The target is a ribbon-helix-helix protein of the CopG family from Lysobacter, possibly a single domain of the full protein. Its binding site is elongated and mostly helical, with hydrophobic side chains interspersed among arginines.

Target sequence: MRDRVRDVAKERGILESAAVRTALQSFIKHDQQMDELSGLEKRVVGSLTRLMKDVRLVRNDLHLAMAMINVLAETYLLHTPPLPDSARDPAAASAVDRHRKFTRRVVAQLQGGEGLWSDLAEAEEEGAGASS

The starting design is a 94-residue minibinder with a short first helix and long second and third helices: GLSKKELLDNPEGFFDSLRSILKQLLKVADKEADKAFKKVEKDAKKIIKDALKSEDGFDPDKAADKVDEQADKEADKVQKKVNKEAVKIVEKEE

Folding the sequences together gives this model.
Amino acid sequence: MRDRVRDVAKERGILESAAVRTALQSFIKHDQQMDELSGLEKRVVGSLTRLMKDVRLVRNDLHLAMAMINVLAETYLLHTPPLPDSARDPAAASAVDRHRKFTRRVVAQLQGGEGLWSDLAEAEEEGAGASS
Amino acid sequence: GLSKKELLDNPEGFFDSLRSILKQLLKVADKEADKAFKKVEKDAKKIIKDALKSEDGFDPDKAADKVDEQADKEADKVQKKVNKEAVKIVEKEE
């Protein structure tokens, strides 16, 4: 078997050391490509992991908002006595108008592009940018 | 929106409405996050495949930069979609 390898090399005018050199060069090139693919894979996984973290921050912000609403509701009920009967009808009429105004202010803030998520994202970028 | 009677007789109804809005937005955020992840994963496979076939040679840094750009783009879409749905949900309450 070794004699056949030497015979083929002689037949093609290739020395046995040249055949070994060619095989080593092919292995090194393949190994280099595998290293580059491994590095690319790590960066891609990193990008997907960062995407998951970024979109989970939205979910976490909504959970925080829910917790704040729950505490505000409890605090309101503890500190706000029921209206006297004589004040109920005027307060209800006013409350409908105030609720409509509240809703419109919420929509305006969302459409102005200055939501909670934008403020938090900017704070994180400024923190990272401050080190540069 | 909330009726006059609901505002008058049940102050908890206002807070329940706010919680309902947030619960709906959580569902939207989860759905859009899943879409964004699947989209970027699919695009990354295509970007890597195209980079390996490139006549200019394989450039792993360029391919990785394209995946990063797509991930940022899809994250921005999630935020924008949640904001758009928030407007719709809040206006529905009016």

All structures and outcomes here are computed, and none has been tested by experiment. Each design is compared with the template, the best binder up to that point, which is initially the starting design.

F37I+E94M, applied to this binder, is predicted to yield binding equivalent to the template's. In the second helix, I37 keeps the phenylalanine's contact with target M52 and exchanges L48 for L51. At the binder's C-terminus, M94 gives up a salt bridge to target R104 and lies against F102 and T103. Both positions trade one interaction for another, and the template stays.

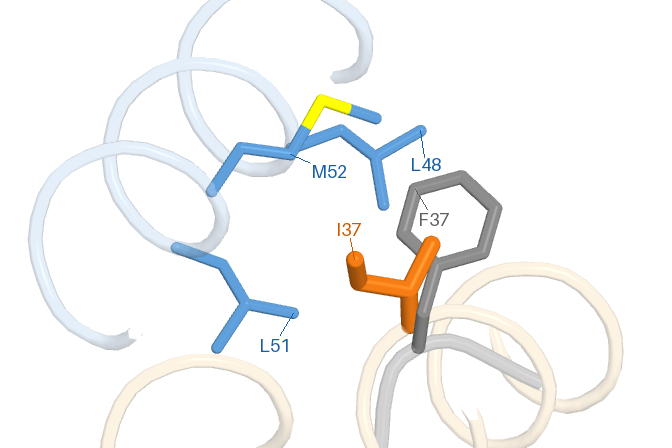
F37I beside target L48, L51 and M52, with the old side chain in gray, the new one in orange and target residues in blue. These views use one predicted model apiece and draw its polar contacts as dashes; the text follows the consensus of the predictions, so the two can differ.

If F14I+L26W were made, predicted binding would be compromised. Binder F14 rests against target H99 and F102, whereas the smaller isoleucine only grazes H99. W26 keeps the leucine's contacts with target L62 and H63 but loses R59. Either a missing aromatic ring or an awkwardly bulky new one could be responsible, and both substitutions are dropped.

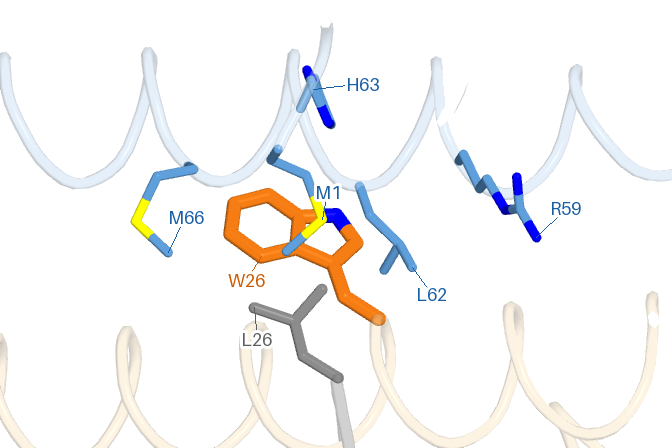
L26W among target R59, L62, H63 and M66.

Set against the template, the A29L+D76K variant is predicted to bind tighter. Binder A29, in the second helix, hardly reaches target V58 and L62; leucine extends to V55, V58 and R59. Position 76, in the third helix, has no persistent contact before or after. Although a few contacts lapse elsewhere, filling a hydrophobic gap is the likeliest explanation, with a charge effect also possible. The pair enters the template.

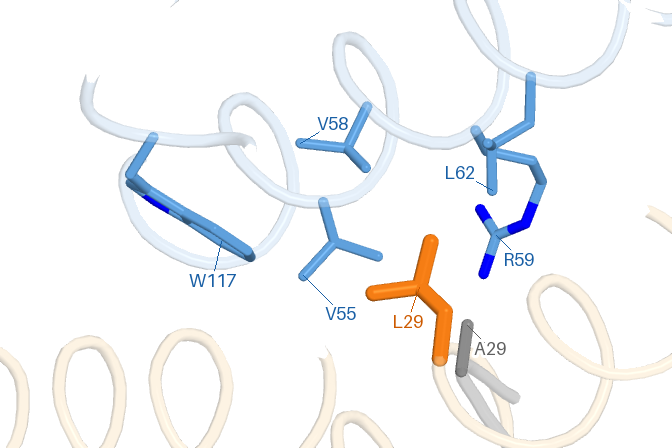
A29L with target V55, V58, R59 and L62.

L8Q+V90M is expected to yield a binder on a par with the new template. In the first helix, Q8 stays against target A92 and replaces the leucine's packing against R88 with a backbone hydrogen bond, adding another hydrogen bond to D89. M90, late in the third helix, covers target T103, V106 and V107 just as valine does. Neither is kept.

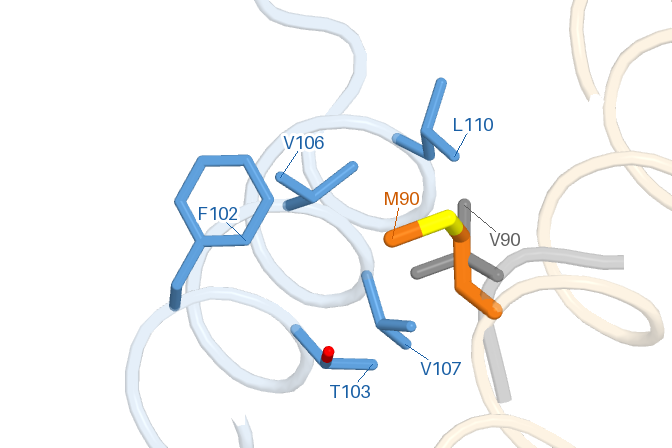
V90M facing target T103, V106 and V107.

With E41D+A64L, modelled binding would be severely compromised, and the pair is discarded. Shortening binder E41 nearly removes its contact with target L48. In the third helix, L64 adds target L40 to the alanine's contact with R43, while binder L2, L7 and L8 lose contacts far away. The leucine may be wedging a close-fitting pair of helices apart, but its effect cannot be separated from that of E41D.

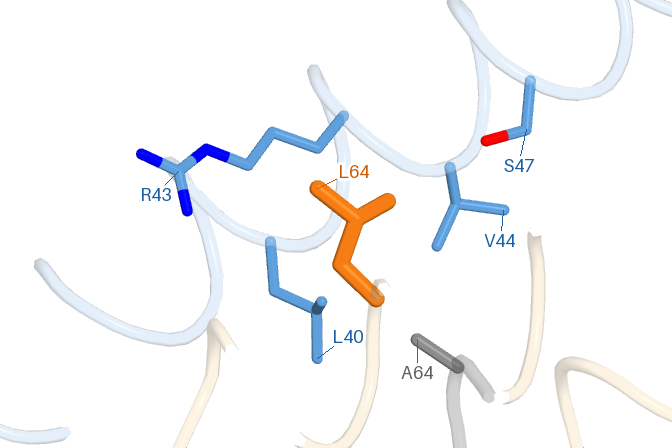
A64L near target L40, R43, V44 and S47.

The L7N+E94M variant and the template bind about the same in the prediction. Asparagine abandons the contacts of binder L7 with target A95 and V96, while binder L8 picks up V96 and H99, perhaps compensating. M94 exchanges target R100, T103 and the R104 salt bridge for F102. The template is unchanged.

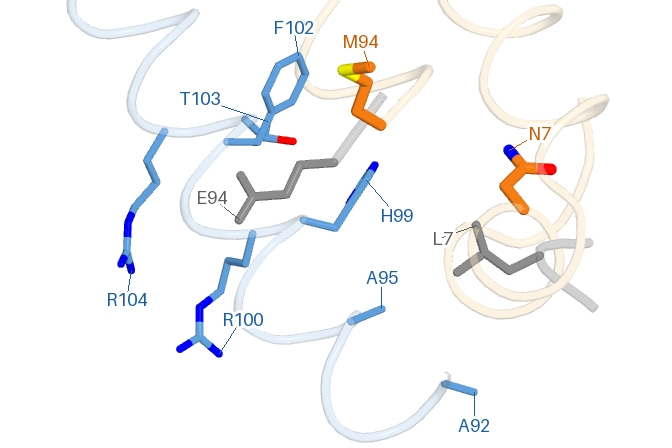
L7N and E94M with target A95, R100, F102, T103 and R104.

G1N+F15G is predicted to yield a much looser binder and is rejected. Binder G1 only brushes target H99, so little is lost when asparagine makes no lasting contact. F15, early in the second helix, lies across target L72, A73 and Y76, and glycine retains none of this. Removing a large hydrophobic ring, and putting a flexible residue in a helix, probably explains most of the damage, although F15G is not tested alone.

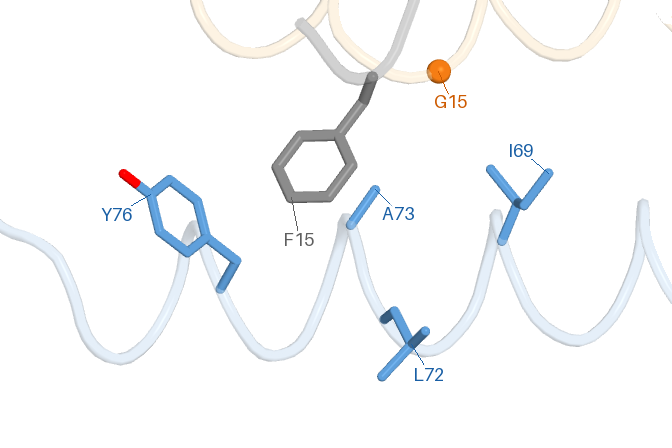
F15G opposite target I69, L72, A73 and Y76.

If I48V+E94M were made, computed binding would be essentially untouched. Valine, late in the binder's second helix, still reaches target L40 despite being a carbon smaller. M94 lies along target H99, F102 and T103, giving up R100 and the salt bridge to R104. The template stands.

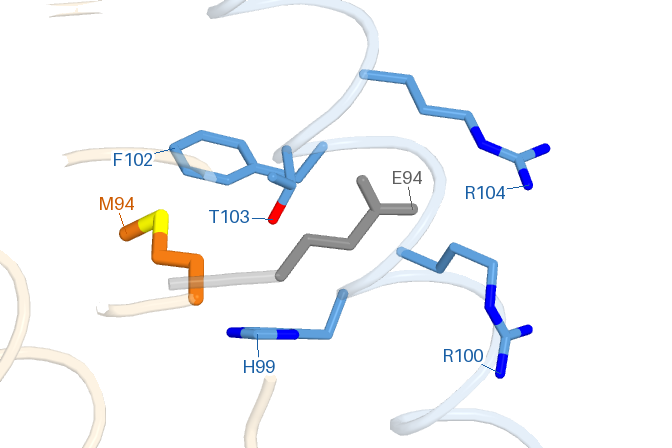
E94M with target H99, R100, F102, T103 and R104.

Between the L2P+D65E variant and the template, the prediction finds little difference. Proline preserves the contact of the binder's N-terminal loop with target H99. In the third helix, the longer E65 fails to keep the aspartate's salt bridge to target R43, and binder D68 loses its own. These ion pairs may be worth little, as is common where water competes for the charges. Neither substitution is retained.

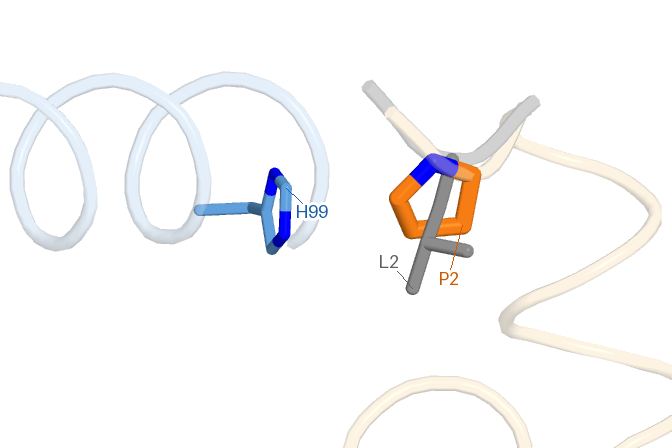
L2P beside target H99.

A71V yields a binder predicted to match the template and is not adopted. Alanine, midway along the third helix, scarcely meets target S47, while valine settles against it. Extra methyl groups beside a small polar residue presumably bury too little hydrophobic surface to matter.

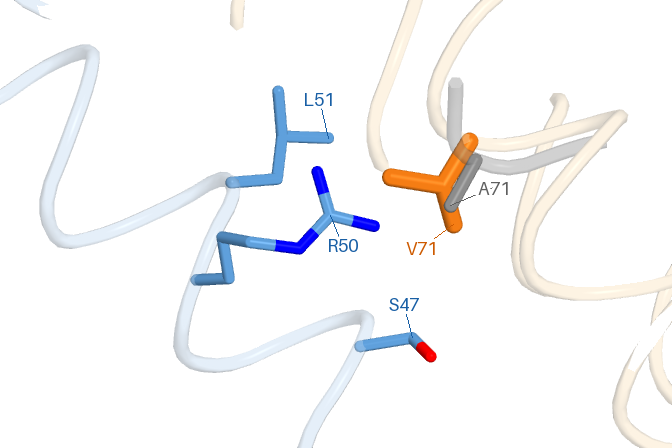
A71V near target S47, R50 and L51.

Were F58L+V90I made, binding would be expected to weaken. Binder F58, in the loop between the long helices, covers target E36, L37 and L40; leucine keeps only L37. I90 keeps target T103 but loses V106 and V107. Since methionine preserves those contacts, the difficulty at 90 may be isoleucine's stiff, branched shape more than its size. Either substitution could cause the decline, and both are left out.

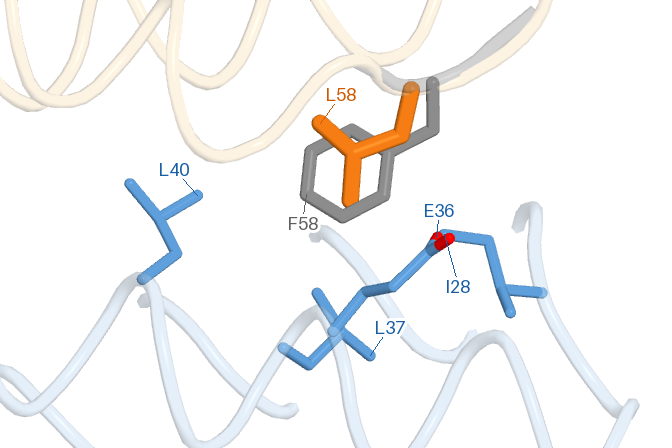
F58L with target E36, L37 and L40, the old binder superimposed on the new pose.

Compared with the template, the N83A variant binds about equally well in the model. The asparagine, in the third helix, only skims target loop residues G115 and L116, and alanine loses even that. So marginal a contact apparently contributes little, and N83 stays.

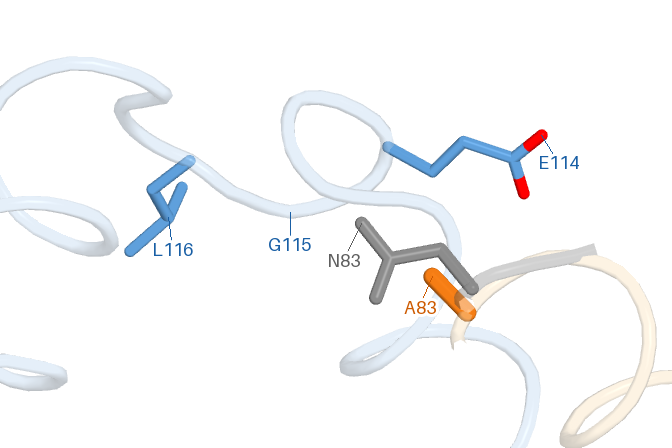
N83A beside target E114, G115 and L116.

A75K+V82L, applied to the third helix, is predicted to yield a tighter binder. Where alanine hardly reaches target L51, K75 lies along L51, D54 and W117 and forms a salt bridge with D54. L82 turns valine's glancing contact with target L116 into proper packing. Lysine suits this spot in principle, with a hydrocarbon stem for the nonpolar residues and a charged tip for the aspartate, but either substitution may carry the gain. Both join the template, even though binder E94 loses its salt bridge to target R104.

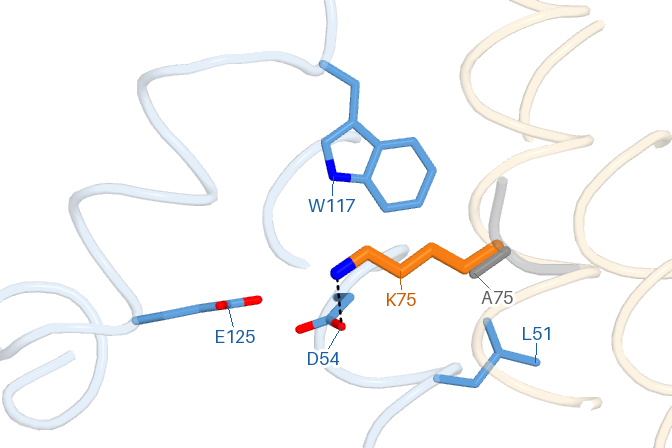
A75K with target L51, D54 and W117.

If E94M were made alone, predicted binding would hardly change. Glutamate now rests against target R100 and T103, and methionine against H99, F102 and T103, while binder L18 loses F102. As in the paired designs, the terminus seems indifferent to the choice between these charged and nonpolar side chains. E94 remains.

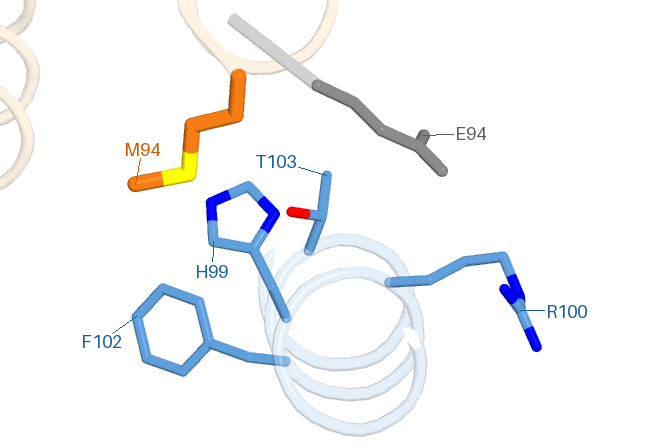
E94M beside target H99, R100, F102 and T103.

The Q79I variant, measured against the template in the model, binds tighter. Glutamine in the third helix touches only target W117; isoleucine engages W117, L120 and A121. Binder K75 and V78 lose W117, but K75 gains a hydrogen bond to the backbone of target L120, and K76 reaches A121. Replacing a polar amide with a hydrocarbon plausibly suits this hydrophobic patch. This single substitution accounts for the predicted gain and enters the template.

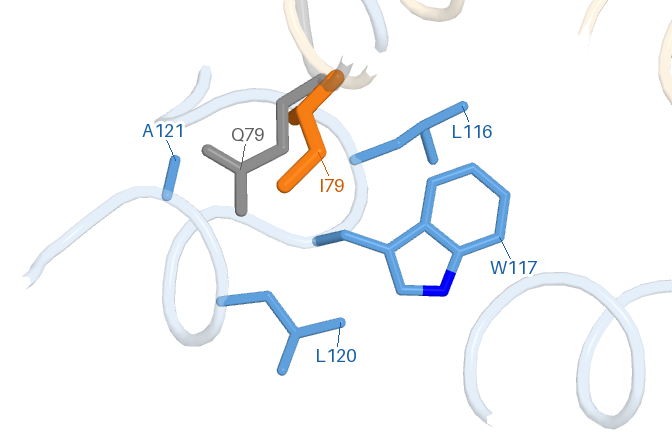
Q79I with target L116, W117, L120 and A121.

F58L+P60R is expected to yield a binder equivalent to this template and is not kept. Binder L58 loses all the phenylalanine's steady contacts, while R60, at the start of the third helix, touches target E36 as proline does. Binder K76 gains a salt bridge to target E124. The tolerance of F58L here casts suspicion on V90I in the earlier pair, although the template differs and compensation is possible.

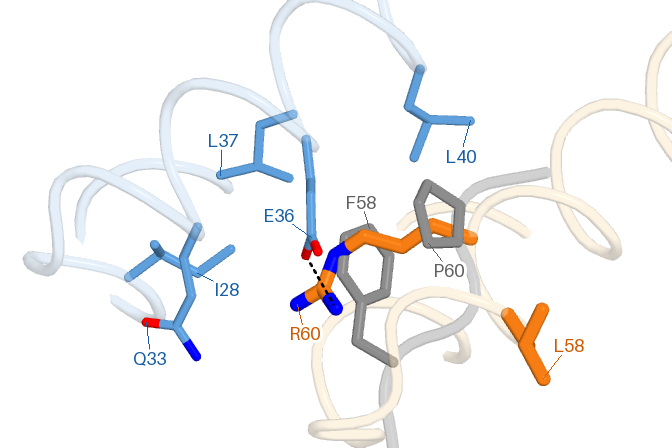
F58L and P60R with target E36, L37 and L40, the old binder superimposed on the new pose.

If D30Y+I48M were made, modelled binding would stay about level. In the second helix, Y30 replaces a salt bridge to target R59 with packing against the same arginine. M48 keeps target L40 and adds E41, so isoleucine, valine and methionine all serve to reach L40. The template is retained.

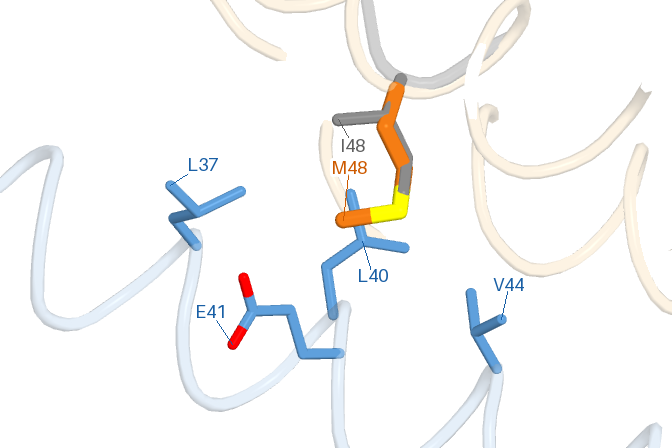
I48M near target L37, L40, E41 and V44.

For the F58H+A71F variant versus the template, predicted binding is much the same. Histidine holds none of the contacts of binder F58, while F71 reaches target S47 and L48. Elsewhere, binder K45 and L52 gain target A23 and F27, and binder L29, V40 and A63 each lose a contact. The gains and losses may cancel, and neither substitution is carried forward.

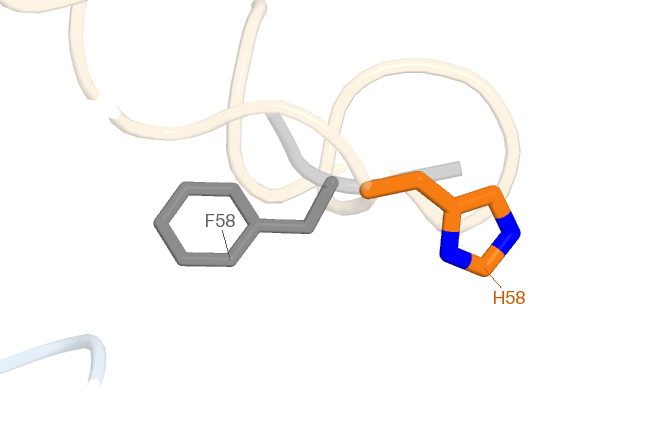
F58H, with the old binder superimposed on the new pose and no target residue near enough to draw.

D30T+A63L, applied to the template, is predicted to leave binding about where it is, and is not adopted. Binder T30 loses the salt bridge and only brushes target R59, again suggesting that this ion pair is dispensable. L63, in the third helix, meets target L40 as alanine does, so the added bulk finds no new partner.

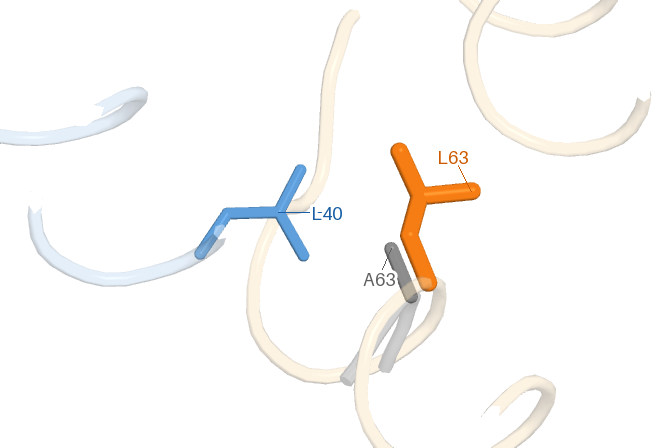
A63L beside target L40.

The best design overall is the template carrying A29L+A75K+D76K+Q79I+V82L. It is predicted to bind far better than the starting design, and its interface is modelled with confidence.

Final sequence: GLSKKELLDNPEGFFDSLRSILKQLLKVLDKEADKAFKKVEKDAKKIIKDALKSEDGFDPDKAADKVDEQADKEKKKVIKKLNKEAVKIVEKEE

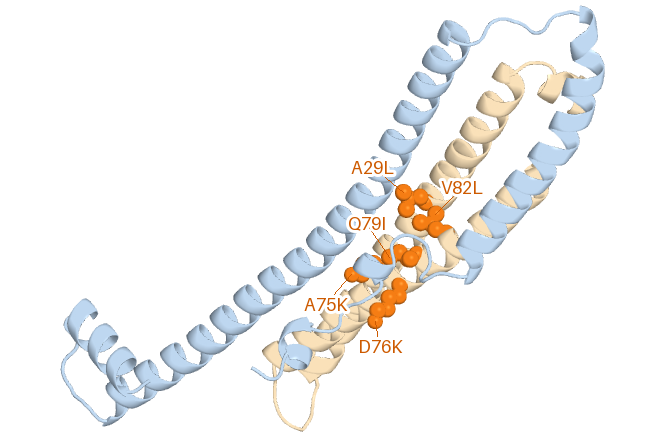
The final complex, with the target in pale blue, the binder in pale orange and the side chains that differ from the start as orange spheres.

The predictions favor a binder that follows the target's hydrophobic surface and fills its gaps. In the binder's second helix, this means aromatic rings at 14, against target H99 and F102, and at 15, against L72, A73 and Y76, together with leucine at 26 beside L62 and H63 and at 29 over V55, V58 and R59. In the third helix, the clearest preference is isoleucine at 79, facing target W117, L120 and A121. It is flanked by leucine at 82, which rests on W117 in the final model, and lysine at 75, which spans L51 and D54. Binder position 90 accepts valine or methionine against target V106 and V107. Apart from that for position 79, these preferences are inferred from paired substitutions.

The predictions argue most strongly against the pairs that strip the ring from binder position 15 or put leucine at 64 while shortening E41, and more moderately against those containing F14I, L26W or V90I. They give little reason to add bulk at 63 or 71, or to refine the termini. The binder's salt bridges to target R43, R59 and R104 can each be weakened or lost at little predicted cost. What the models chiefly appear to reward is a side chain long enough to reach an uncovered hydrophobic patch without crowding its neighbours.